Scientist: A phenylalanine on a short loop between helices stands out at this site on a DUF4148 domain-containing protein from Xanthomonas.

The target sequence is: MKKTLMFMTFATCIGVFAGMSSVNVALAQQRASHAPDPLHAKVLARYEAINASLAEARKAGKLSNAQAAEIEKKLSWVRTDSATRAKQQGFVSAGESASYNRTLDEAEQTIRRGTSGSKH

The starting design, a 71-residue minibinder, is: SIKAIIDTIEDILAYLEELYELIRRLNAAQGSNGPSGEEEELRRKITITIQRILEKLPELYRAIREYLASA

Predicted starting complex, target first:
Amino acid sequence: MKKTLMFMTFATCIGVFAGMSSVNVALAQQRASHAPDPLHAKVLARYEAINASLAEARKAGKLSNAQAAEIEKKLSWVRTDSATRAKQQGFVSAGESASYNRTLDEAEQTIRRGTSGSKH
Amino acid sequence: SIKAIIDTIEDILAYLEELYELIRRLNAAQGSNGPSGEEEELRRKITITIQRILEKLPELYRAIREYLASA
């Protein structure tokens, strides 16, 4: 089982921004932004990348209509469900993120099978 | 199916990992005069995370029962 979980790059983001790790500044920045929570933002970024790959693969004629529809269904669910969770609970939790990432992995794999014949 | 069982376990493990992290952050927040809003938010997230784990347990049992009935 491969689980690519890139945690803890947050320290990098904070360090890049502040240049000095002030306790009150870091907390105020986290709270003061309308900030998308980190897991929701990461899922949406991945969604956008896969959506662009889908568009490219379709333009290249590498996906059947059925494959494209399958991928679009998975992408739509991830976008809609994550938005609902963000509204309901104010964040996307790690368990929801795991489910989203698994669904996105499947979409990516379907695109990969259509475009390159990657091992399966 | 086995996939349904494994997927549900992965979700539960991810919630548990998050729960550990939230508890660690809450303990750190309680040991300081940090903003009370952070402590309250951490408690809210912990409550939600526990609720999600409790919701996942019946899903896991159902997935196991369905697998055993079909295997």
């Amino acid at each position: 089982m491969k689980k690519t979980l890139m945690f803890m790059t947050f320290a990098t983001c904070i360090g890049v921004f502040a240049g000095m790790s002030s306790v009150n500044v870091a907390l105020a920045q986290q709270r003061a932004s309308h900030a998308p929570d980190p897991l929701h933002a990461k899922v949406l970024a991945r969604y956008e990348a896969i959506n662009a790959s889908l568009a490219e693969a379709r333009k290249a004629g590498k996906l059947s209509n059925a494959q494209a529809a399958e991928i679009e269904k998975k992408l739509s669910w991830v976008r809609t469900d994550s938005a609902t969770r963000a509204k309901q609970q104010g964040f996307v939790s790690a368990g929801e993120s795991a489910s989203y990432n698994r669904t996105l992995d499947e979409a990516e794999q379907t695109i990969r099978r259509g475009t390159s014949g990657s091992k399966h | 199916s086995i996939k349904a069982i494994i997927d549900t376990i992965e979700d539960i493990l991810a919630y548990l990992e998050e729960l550990y992290e939230l508890i660690r952050r809450l303990n750190a927040a309680q040991g300081s005069n940090g903003p009370s809003g952070e402590e309250e938010e951490l408690r809210r997230k912990i409550t939600i995370t526990i609720q999600r784990i409790l919701e996942k347990l019946p899903e896991l049992y159902r997935a196991i029962r369905e697998y055993l009935a079909s295997a």

How do they meet?

Colleague: The binder's first helix lies along the target's Ser93 to Glu96 and faces its Arg102 with acidic side chains. The second helix meets that phenylalanine, the target's Phe91, along with its Gln89 and Glu96. All the complexes are modeled, so structures and binding outcomes alike are predictions rather than measurements. Each candidate is compared with the baseline, the best design so far, and its swaps are kept only if it becomes the new baseline.

Scientist: What does Arg52→Trp do in the binder's second helix?

Colleague: Predicted affinity is far lower. Arginine forms a salt bridge with the target's Glu96 and a hydrogen bond with its Gln89, despite lying near its positive Arg85. With tryptophan, the binder cannot be placed reliably. A bulky, uncharged ring probably suits this polar patch poorly.

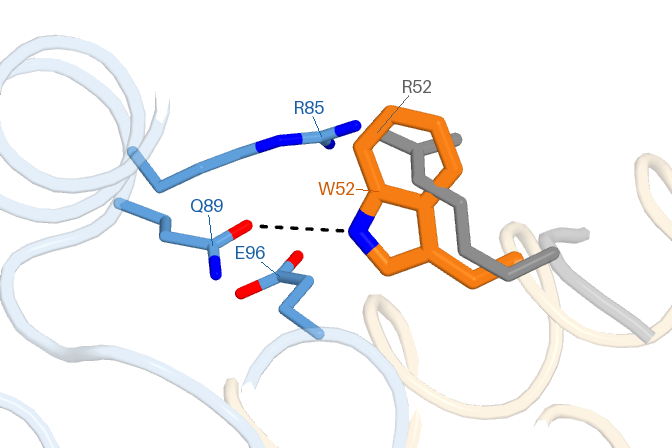
Arg52→Trp near the target's Arg85, Gln89 and Glu96, with the old side chain gray, the new one orange and target residues blue. These views use one predicted model apiece and draw its polar contacts as dashes; the text counts only contacts that most of the models share.

Scientist: And Glu10→Trp, in the first helix?

Colleague: The predicted effect is negative. Glutamate pairs with the target's Arg102, whereas tryptophan only grazes it. The binder shifts, and its Glu18 gains a hydrogen bond to the target's Gly95 backbone, but such gains apparently do not repay the lost salt bridge.

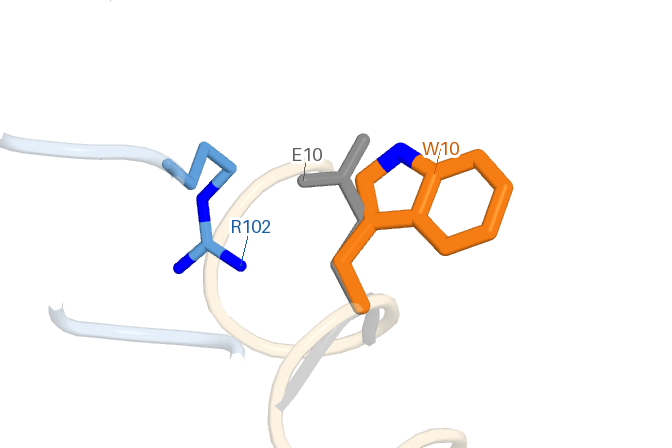
Glu10→Trp beside the target's Arg102, with the old binder overlaid on the new pose.

Scientist: How does Tyr15→Asn fare, further along that helix?

Colleague: Predicted affinity is higher, and this candidate becomes the baseline. Tyrosine rests against the target's Ser93 and Gly95 and hydrogen-bonds to its Glu96. Asparagine instead hydrogen-bonds to Ser93 and the Gly95 backbone, while the binder's Asp11 settles against that glycine. Glycine leaves its backbone accessible, so a short polar partner may allow a closer fit.

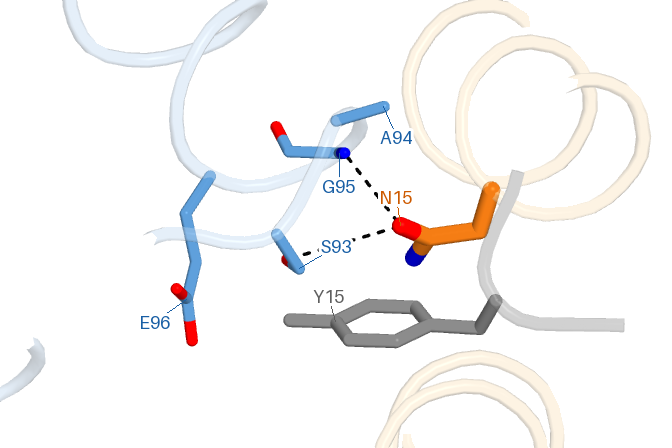
Tyr15→Asn with the target's Ser93, Ala94, Gly95 and Glu96.

Scientist: With Asn15 in place, what about Ile48→Gln in the second helix?

Colleague: The predicted effect is strongly negative. Either side chain lies against the target's Gln89 and Phe91, though the binder moves. The partners alone don't explain the drop, but a polar amide is plausibly a poorer cover for the phenyl ring than a branched hydrocarbon.

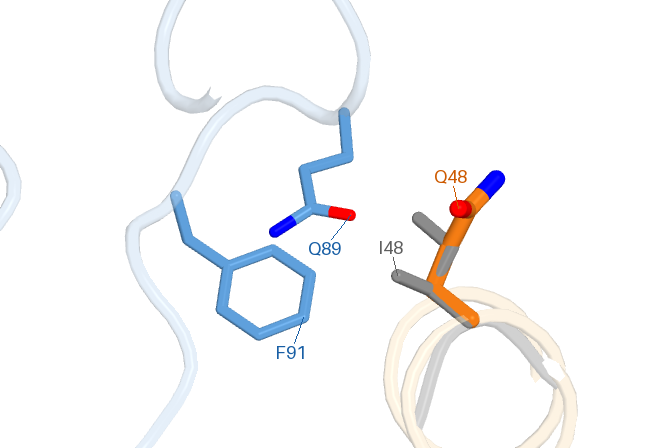
Ile48→Gln by the target's Gln89 and Phe91, with the old binder overlaid on the new pose.

Scientist: And Lys45→Leu, one turn earlier?

Colleague: That gives much lower predicted affinity. Leucine touches the target's Phe91 as lysine does, in a shifted pose, so the cause is unclear. Perhaps lysine's long, flexible chain lies along the ring in a way leucine cannot copy.

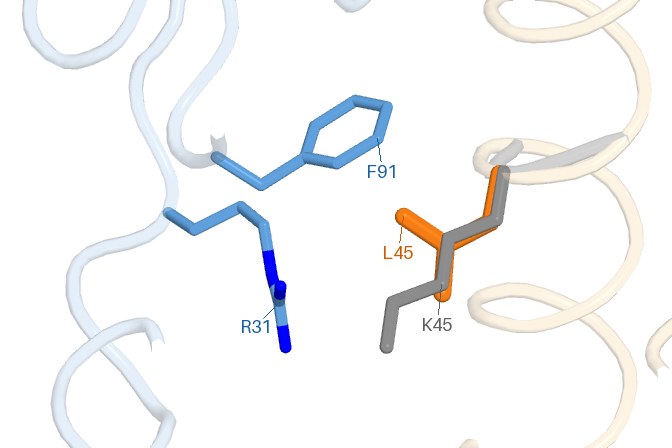
Lys45→Leu with the target's Arg31 and Phe91, the old binder overlaid on the new pose.

Scientist: Back on the first helix, what comes of Glu18→Met?

Colleague: Predicted affinity falls sharply. Glutamate sits against the target's Ala94 and hydrogen-bonds to its backbone; methionine yields no dependable arrangement. Ala94 begins a helix, where backbone amides often need an acceptor, and methionine is probably a poor substitute in that role.

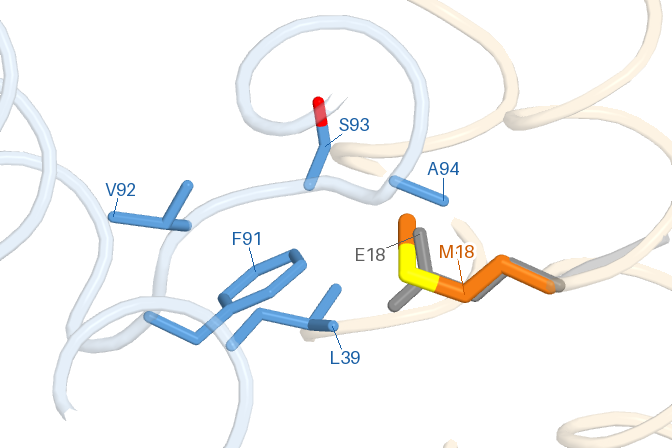
Glu18→Met, superimposed on the earlier pose, near the target's Leu39 and Phe91 to Ala94.

Scientist: What about Arg52→Tyr in the second helix?

Colleague: It has a large negative predicted effect. Arginine's links to the target's Gln89 and Glu96 give way to an uncertain pose. Tyrosine can hydrogen-bond, but like tryptophan it is rigid and uncharged, which suggests that charge or flexibility matters here.

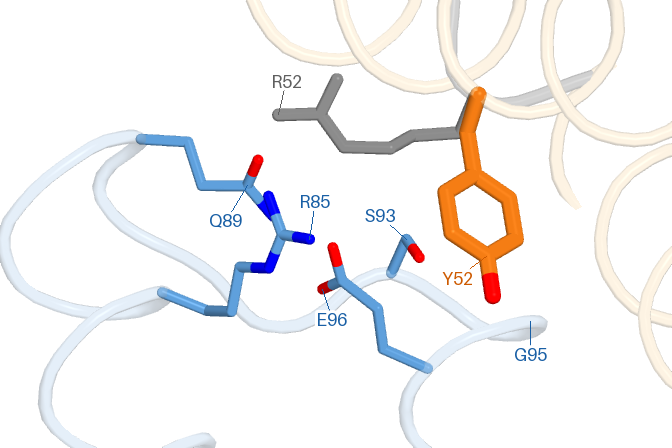
Arg52→Tyr, superimposed on the earlier pose, near the target's Arg85, Gln89 and Glu96.

Scientist: Suppose Asp7→Trp, Asp11→His and Asn15→Ile in the first helix come with Arg52→Phe in the second?

Colleague: Predicted affinity is far lower, and the binder's placement is unresolved. In the baseline, the aspartates pair with the target's Arg102, the asparagine bonds to its Ser93 and Gly95, and the arginine engages its Gln89 and Glu96. Removing so much polar chemistry is probably costly, but no single swap can be blamed.

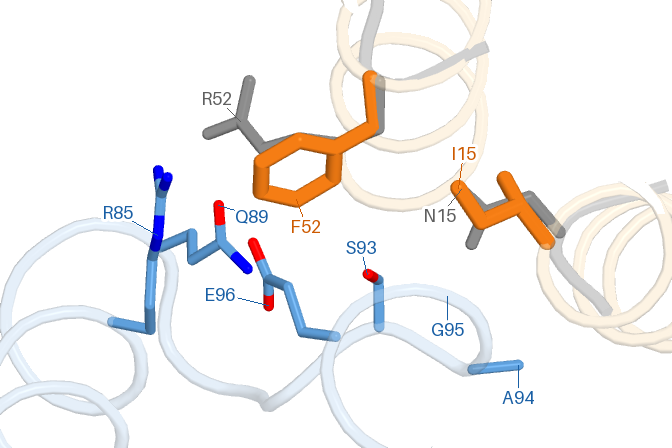
Arg52→Phe and Asn15→Ile, superimposed on the earlier pose, near the target's Gln89, Ser93, Gly95 and Glu96.

Scientist: How about Arg44→Leu, on the second helix?

Colleague: Predicted affinity is about the same, so the baseline stands. Arginine hydrogen-bonds to the backbone of the target's Gln89, while leucine finds no lasting partner as the binder shifts. That bond seems dispensable.

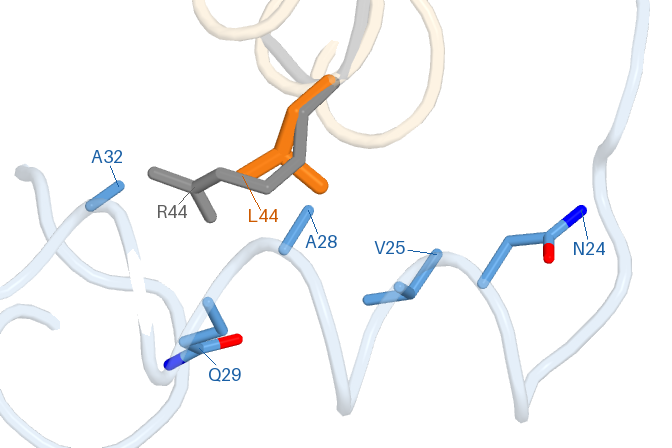
Arg44→Leu with the target's Val25, Ala28 and Gln29, the old binder overlaid on the new pose.

Scientist: And Ala14→Glu, in the middle of the first helix?

Colleague: The predicted effect is neutral. Glutamate leans on the target's Ala94 just as alanine does. There appears to be room for a longer side chain, but its charge finds no partner, and alanine stays.

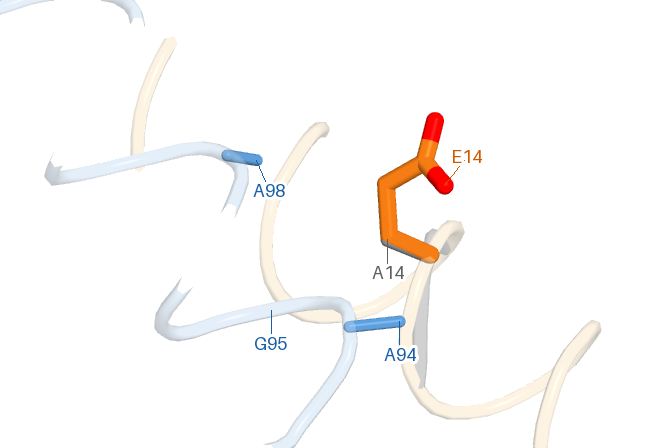
Ala14→Glu by the target's Ala94, Gly95 and Ala98, with the old binder overlaid on the new pose.

Scientist: What happens with Asp7→Tyr, near that helix's start?

Colleague: Predicted affinity is essentially unchanged. Aspartate lies against the target's Arg102 and forms a salt bridge with it; tyrosine, in an adjusted pose, keeps the contact without the charge pairing. The binder's Glu10 and Asp11 may already supply enough negative charge.

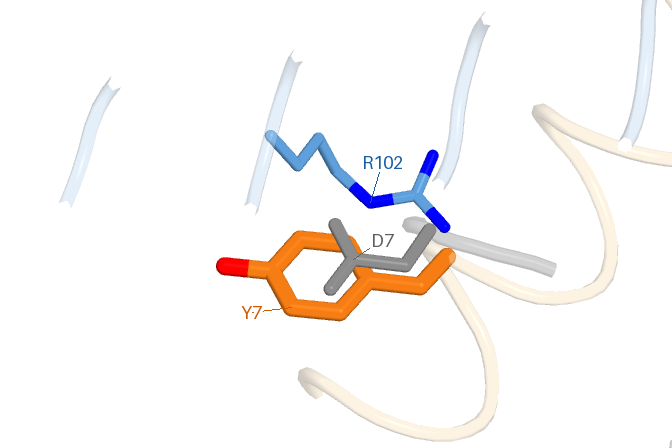
Asp7→Tyr beside the target's Arg102.

Scientist: What does Thr49→Arg do in the second helix?

Colleague: It makes predicted affinity much lower. Threonine only brushes the target's Phe91, and with arginine no trustworthy pose emerges. A long, charged side chain may not fit beside the loop.

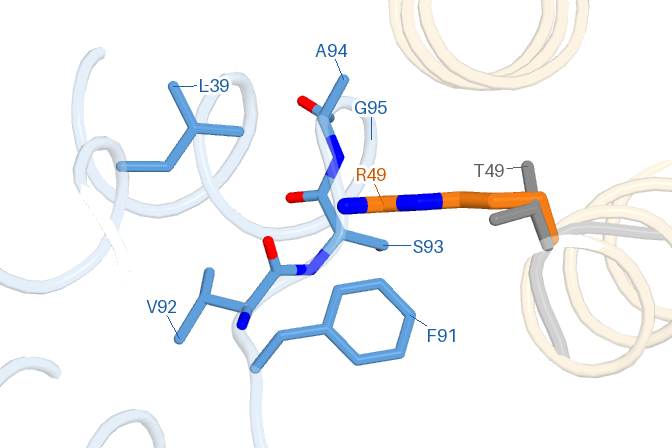
Thr49→Arg, superimposed on the earlier pose, near the target's Leu39 and Phe91 to Gly95.

Scientist: And Thr49→Trp at the same position?

Colleague: Again the predicted effect is strongly negative. Tryptophan could in principle turn threonine's light touch on the target's Phe91 into ring stacking, but the binder has no settled position. Since arginine and tryptophan differ chemically, size is the likelier shared problem.

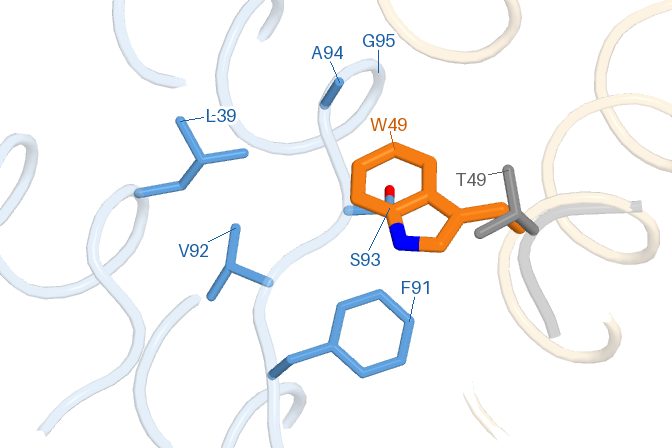
Thr49→Trp, superimposed on the earlier pose, near the target's Leu39 and Phe91 to Gly95.

Scientist: How does Asn15→His compare, in the first helix?

Colleague: Predicted affinity is lower. The binder shifts, and histidine rests on the target's Gly95 and keeps the backbone hydrogen bond there, but loses asparagine's bond to the target's Ser93. As with tyrosine, a ring seems to fit less well than the compact amide.

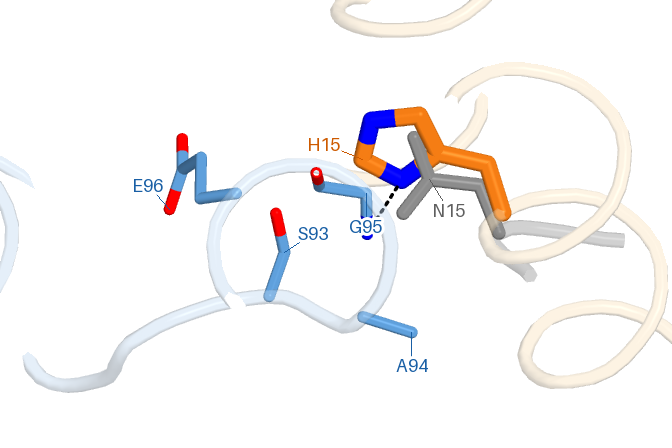
Asn15→His with the target's Ser93, Ala94, Gly95 and Glu96.

Scientist: And Glu18→Asp, a turn further on?

Colleague: There is no clear predicted effect, so glutamate remains. The shorter aspartate still touches the target's Ala94 but loses the bond to its backbone. As the pose adjusts, the binder's Asn15 bonds to that backbone and releases the target's Ser93. This may compensate, and the contrast with methionine suggests that the position needs polarity more than one particular bond.

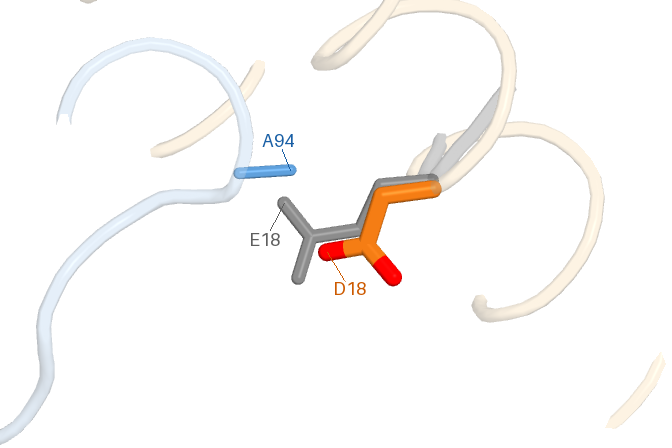
Glu18→Asp beside the target's Ala94, with the old binder overlaid on the new pose.

Scientist: What about Asp11→Leu, on the same helix?

Colleague: Predicted affinity drops steeply. Aspartate nestles against the target's Gly95 and pairs with its Arg102, whereas the leucine candidate cannot be positioned with confidence. Lost charge, added bulk or both could be responsible.

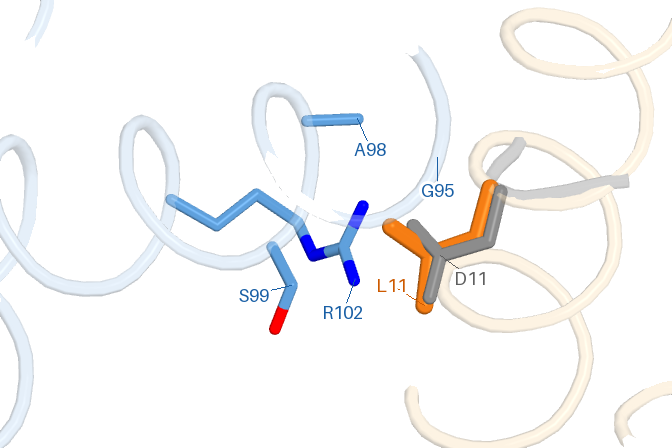
Asp11→Leu, superimposed on the earlier pose, near the target's Gly95, Ala98, Ser99 and Arg102.

Scientist: Take Asp7→Trp, Ala14→Trp and Arg24→Asp in the first helix, plus Lys45→Met in the second. What follows?

Colleague: Together they have a large negative predicted effect. The binder moves, and its Trp7 touches the target's Arg102 without aspartate's salt bridge. Its Trp14 reaches the target's Ala98 as well as Ala94, and its Met45 takes lysine's place against the target's Phe91. Binder position 24 has no persistent contact either way. The swaps cannot be separated, but reaching more of the target evidently guarantees nothing.

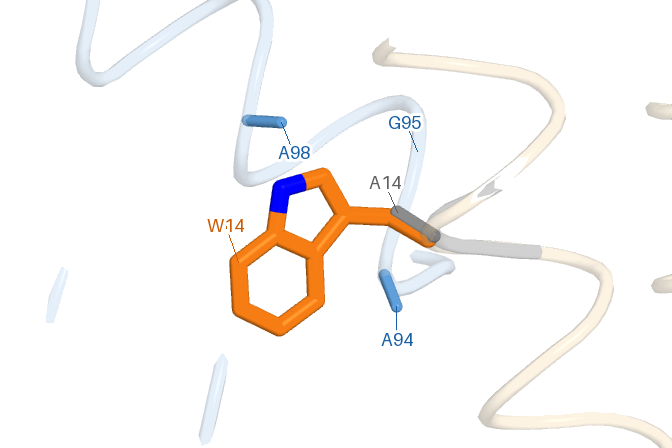
Ala14→Trp by the target's Ala94, Gly95 and Ala98, with the old binder overlaid on the new pose.

Scientist: What about Arg52→Lys in the second helix?

Colleague: The predicted effect is positive, so Lys52 joins Asn15 in the baseline. Like arginine, lysine pairs with the target's Glu96, hydrogen-bonds to its Gln89 and lies near its Arg85. Those unchanged contacts don't explain the gain. The pose does shift, and a smaller charged tip may fit more comfortably.

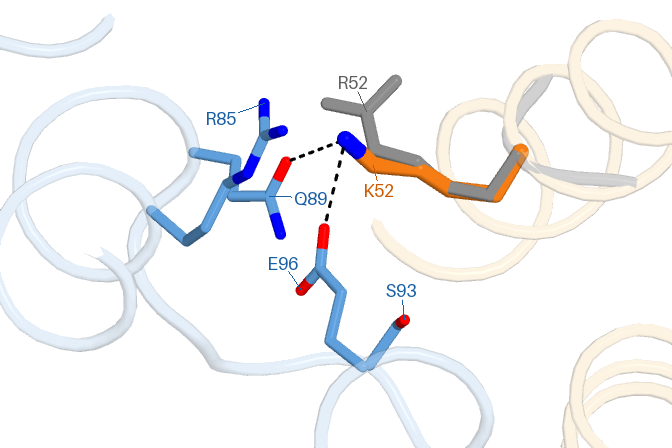
Arg52→Lys by the target's Arg85, Gln89 and Glu96, with the old binder overlaid on the new pose.

Scientist: And Asp7→Gly, Glu18→Gln and Gln30→Glu in the first helix, with Thr49→Val in the second?

Colleague: Predicted affinity is higher, and all four swaps enter the baseline. Glycine replaces aspartate's salt bridge to the target's Arg102 with a hydrogen bond from its own backbone. Glutamine keeps glutamate's hold on the target's Ala94, including the backbone bond, and also rests against its Ser93. Valine, threonine's nonpolar counterpart, sits more fully against the target's Phe91.

Binder position 30 has no stable contact before or after, and as the binder shifts, its Lys3 loses a salt bridge to the target's Glu106. A snugger fit around the loop may explain the gain, but no swap can be credited alone.

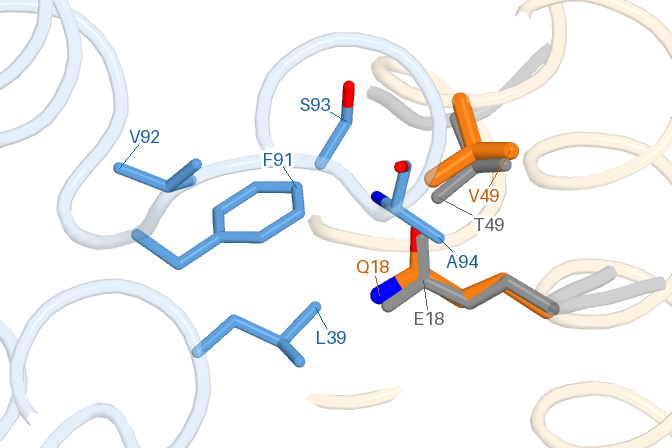
Glu18→Gln and Thr49→Val with the target's Leu39 and Phe91 to Ala94.

Scientist: Which design is best overall?

Colleague: That candidate, which carries Asp7→Gly, Tyr15→Asn, Glu18→Gln, Gln30→Glu, Thr49→Val and Arg52→Lys. Its predicted affinity is far higher than the starting design's, and its interface is modeled with confidence.

Its sequence is: SIKAIIGTIEDILANLEQLYELIRRLNAAEGSNGPSGEEEELRRKITIVIQKILEKLPELYRAIREYLASA

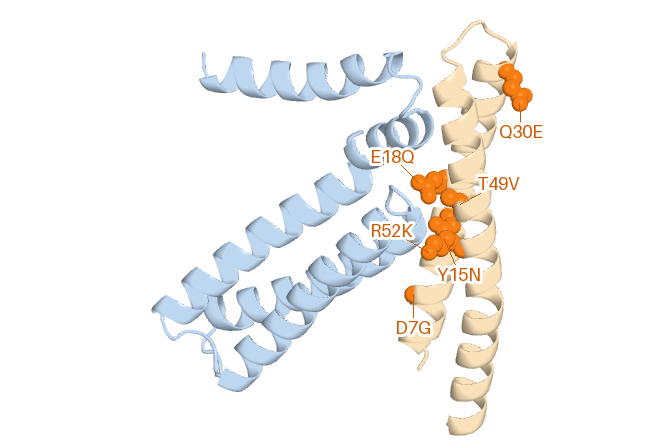
The whole final complex, with the target pale blue, the binder pale orange and side chains that differ from the start as orange spheres.

Scientist: So what does this target want from a binder?

Colleague: On the binder's first helix, the predictions favor acidic residues at 10 and 11, facing the target's Arg102. They favor a compact asparagine at 15, bonding to the target's Ser93 and Gly95, and an amide or acid at 18, beside its Ala94.

On the second helix, they favor surrounding the target's Phe91 with lysine at 45, a branched hydrophobe like isoleucine at 48, and something small, such as valine, at 49. Position 52 does best with a flexible positive side chain, lysine ahead of arginine, reaching the target's Gln89 and Glu96. Binder positions 7, 14 and 44 appear more forgiving.

The predictions argue against rings at 10, 15 and 52, bulk at 49, a polar amide at 48, and hydrophobic replacements at 11, 18 and 45. This site appears to reward well-sized side chains with matching charges and hydrogen bonds more than added hydrophobic bulk.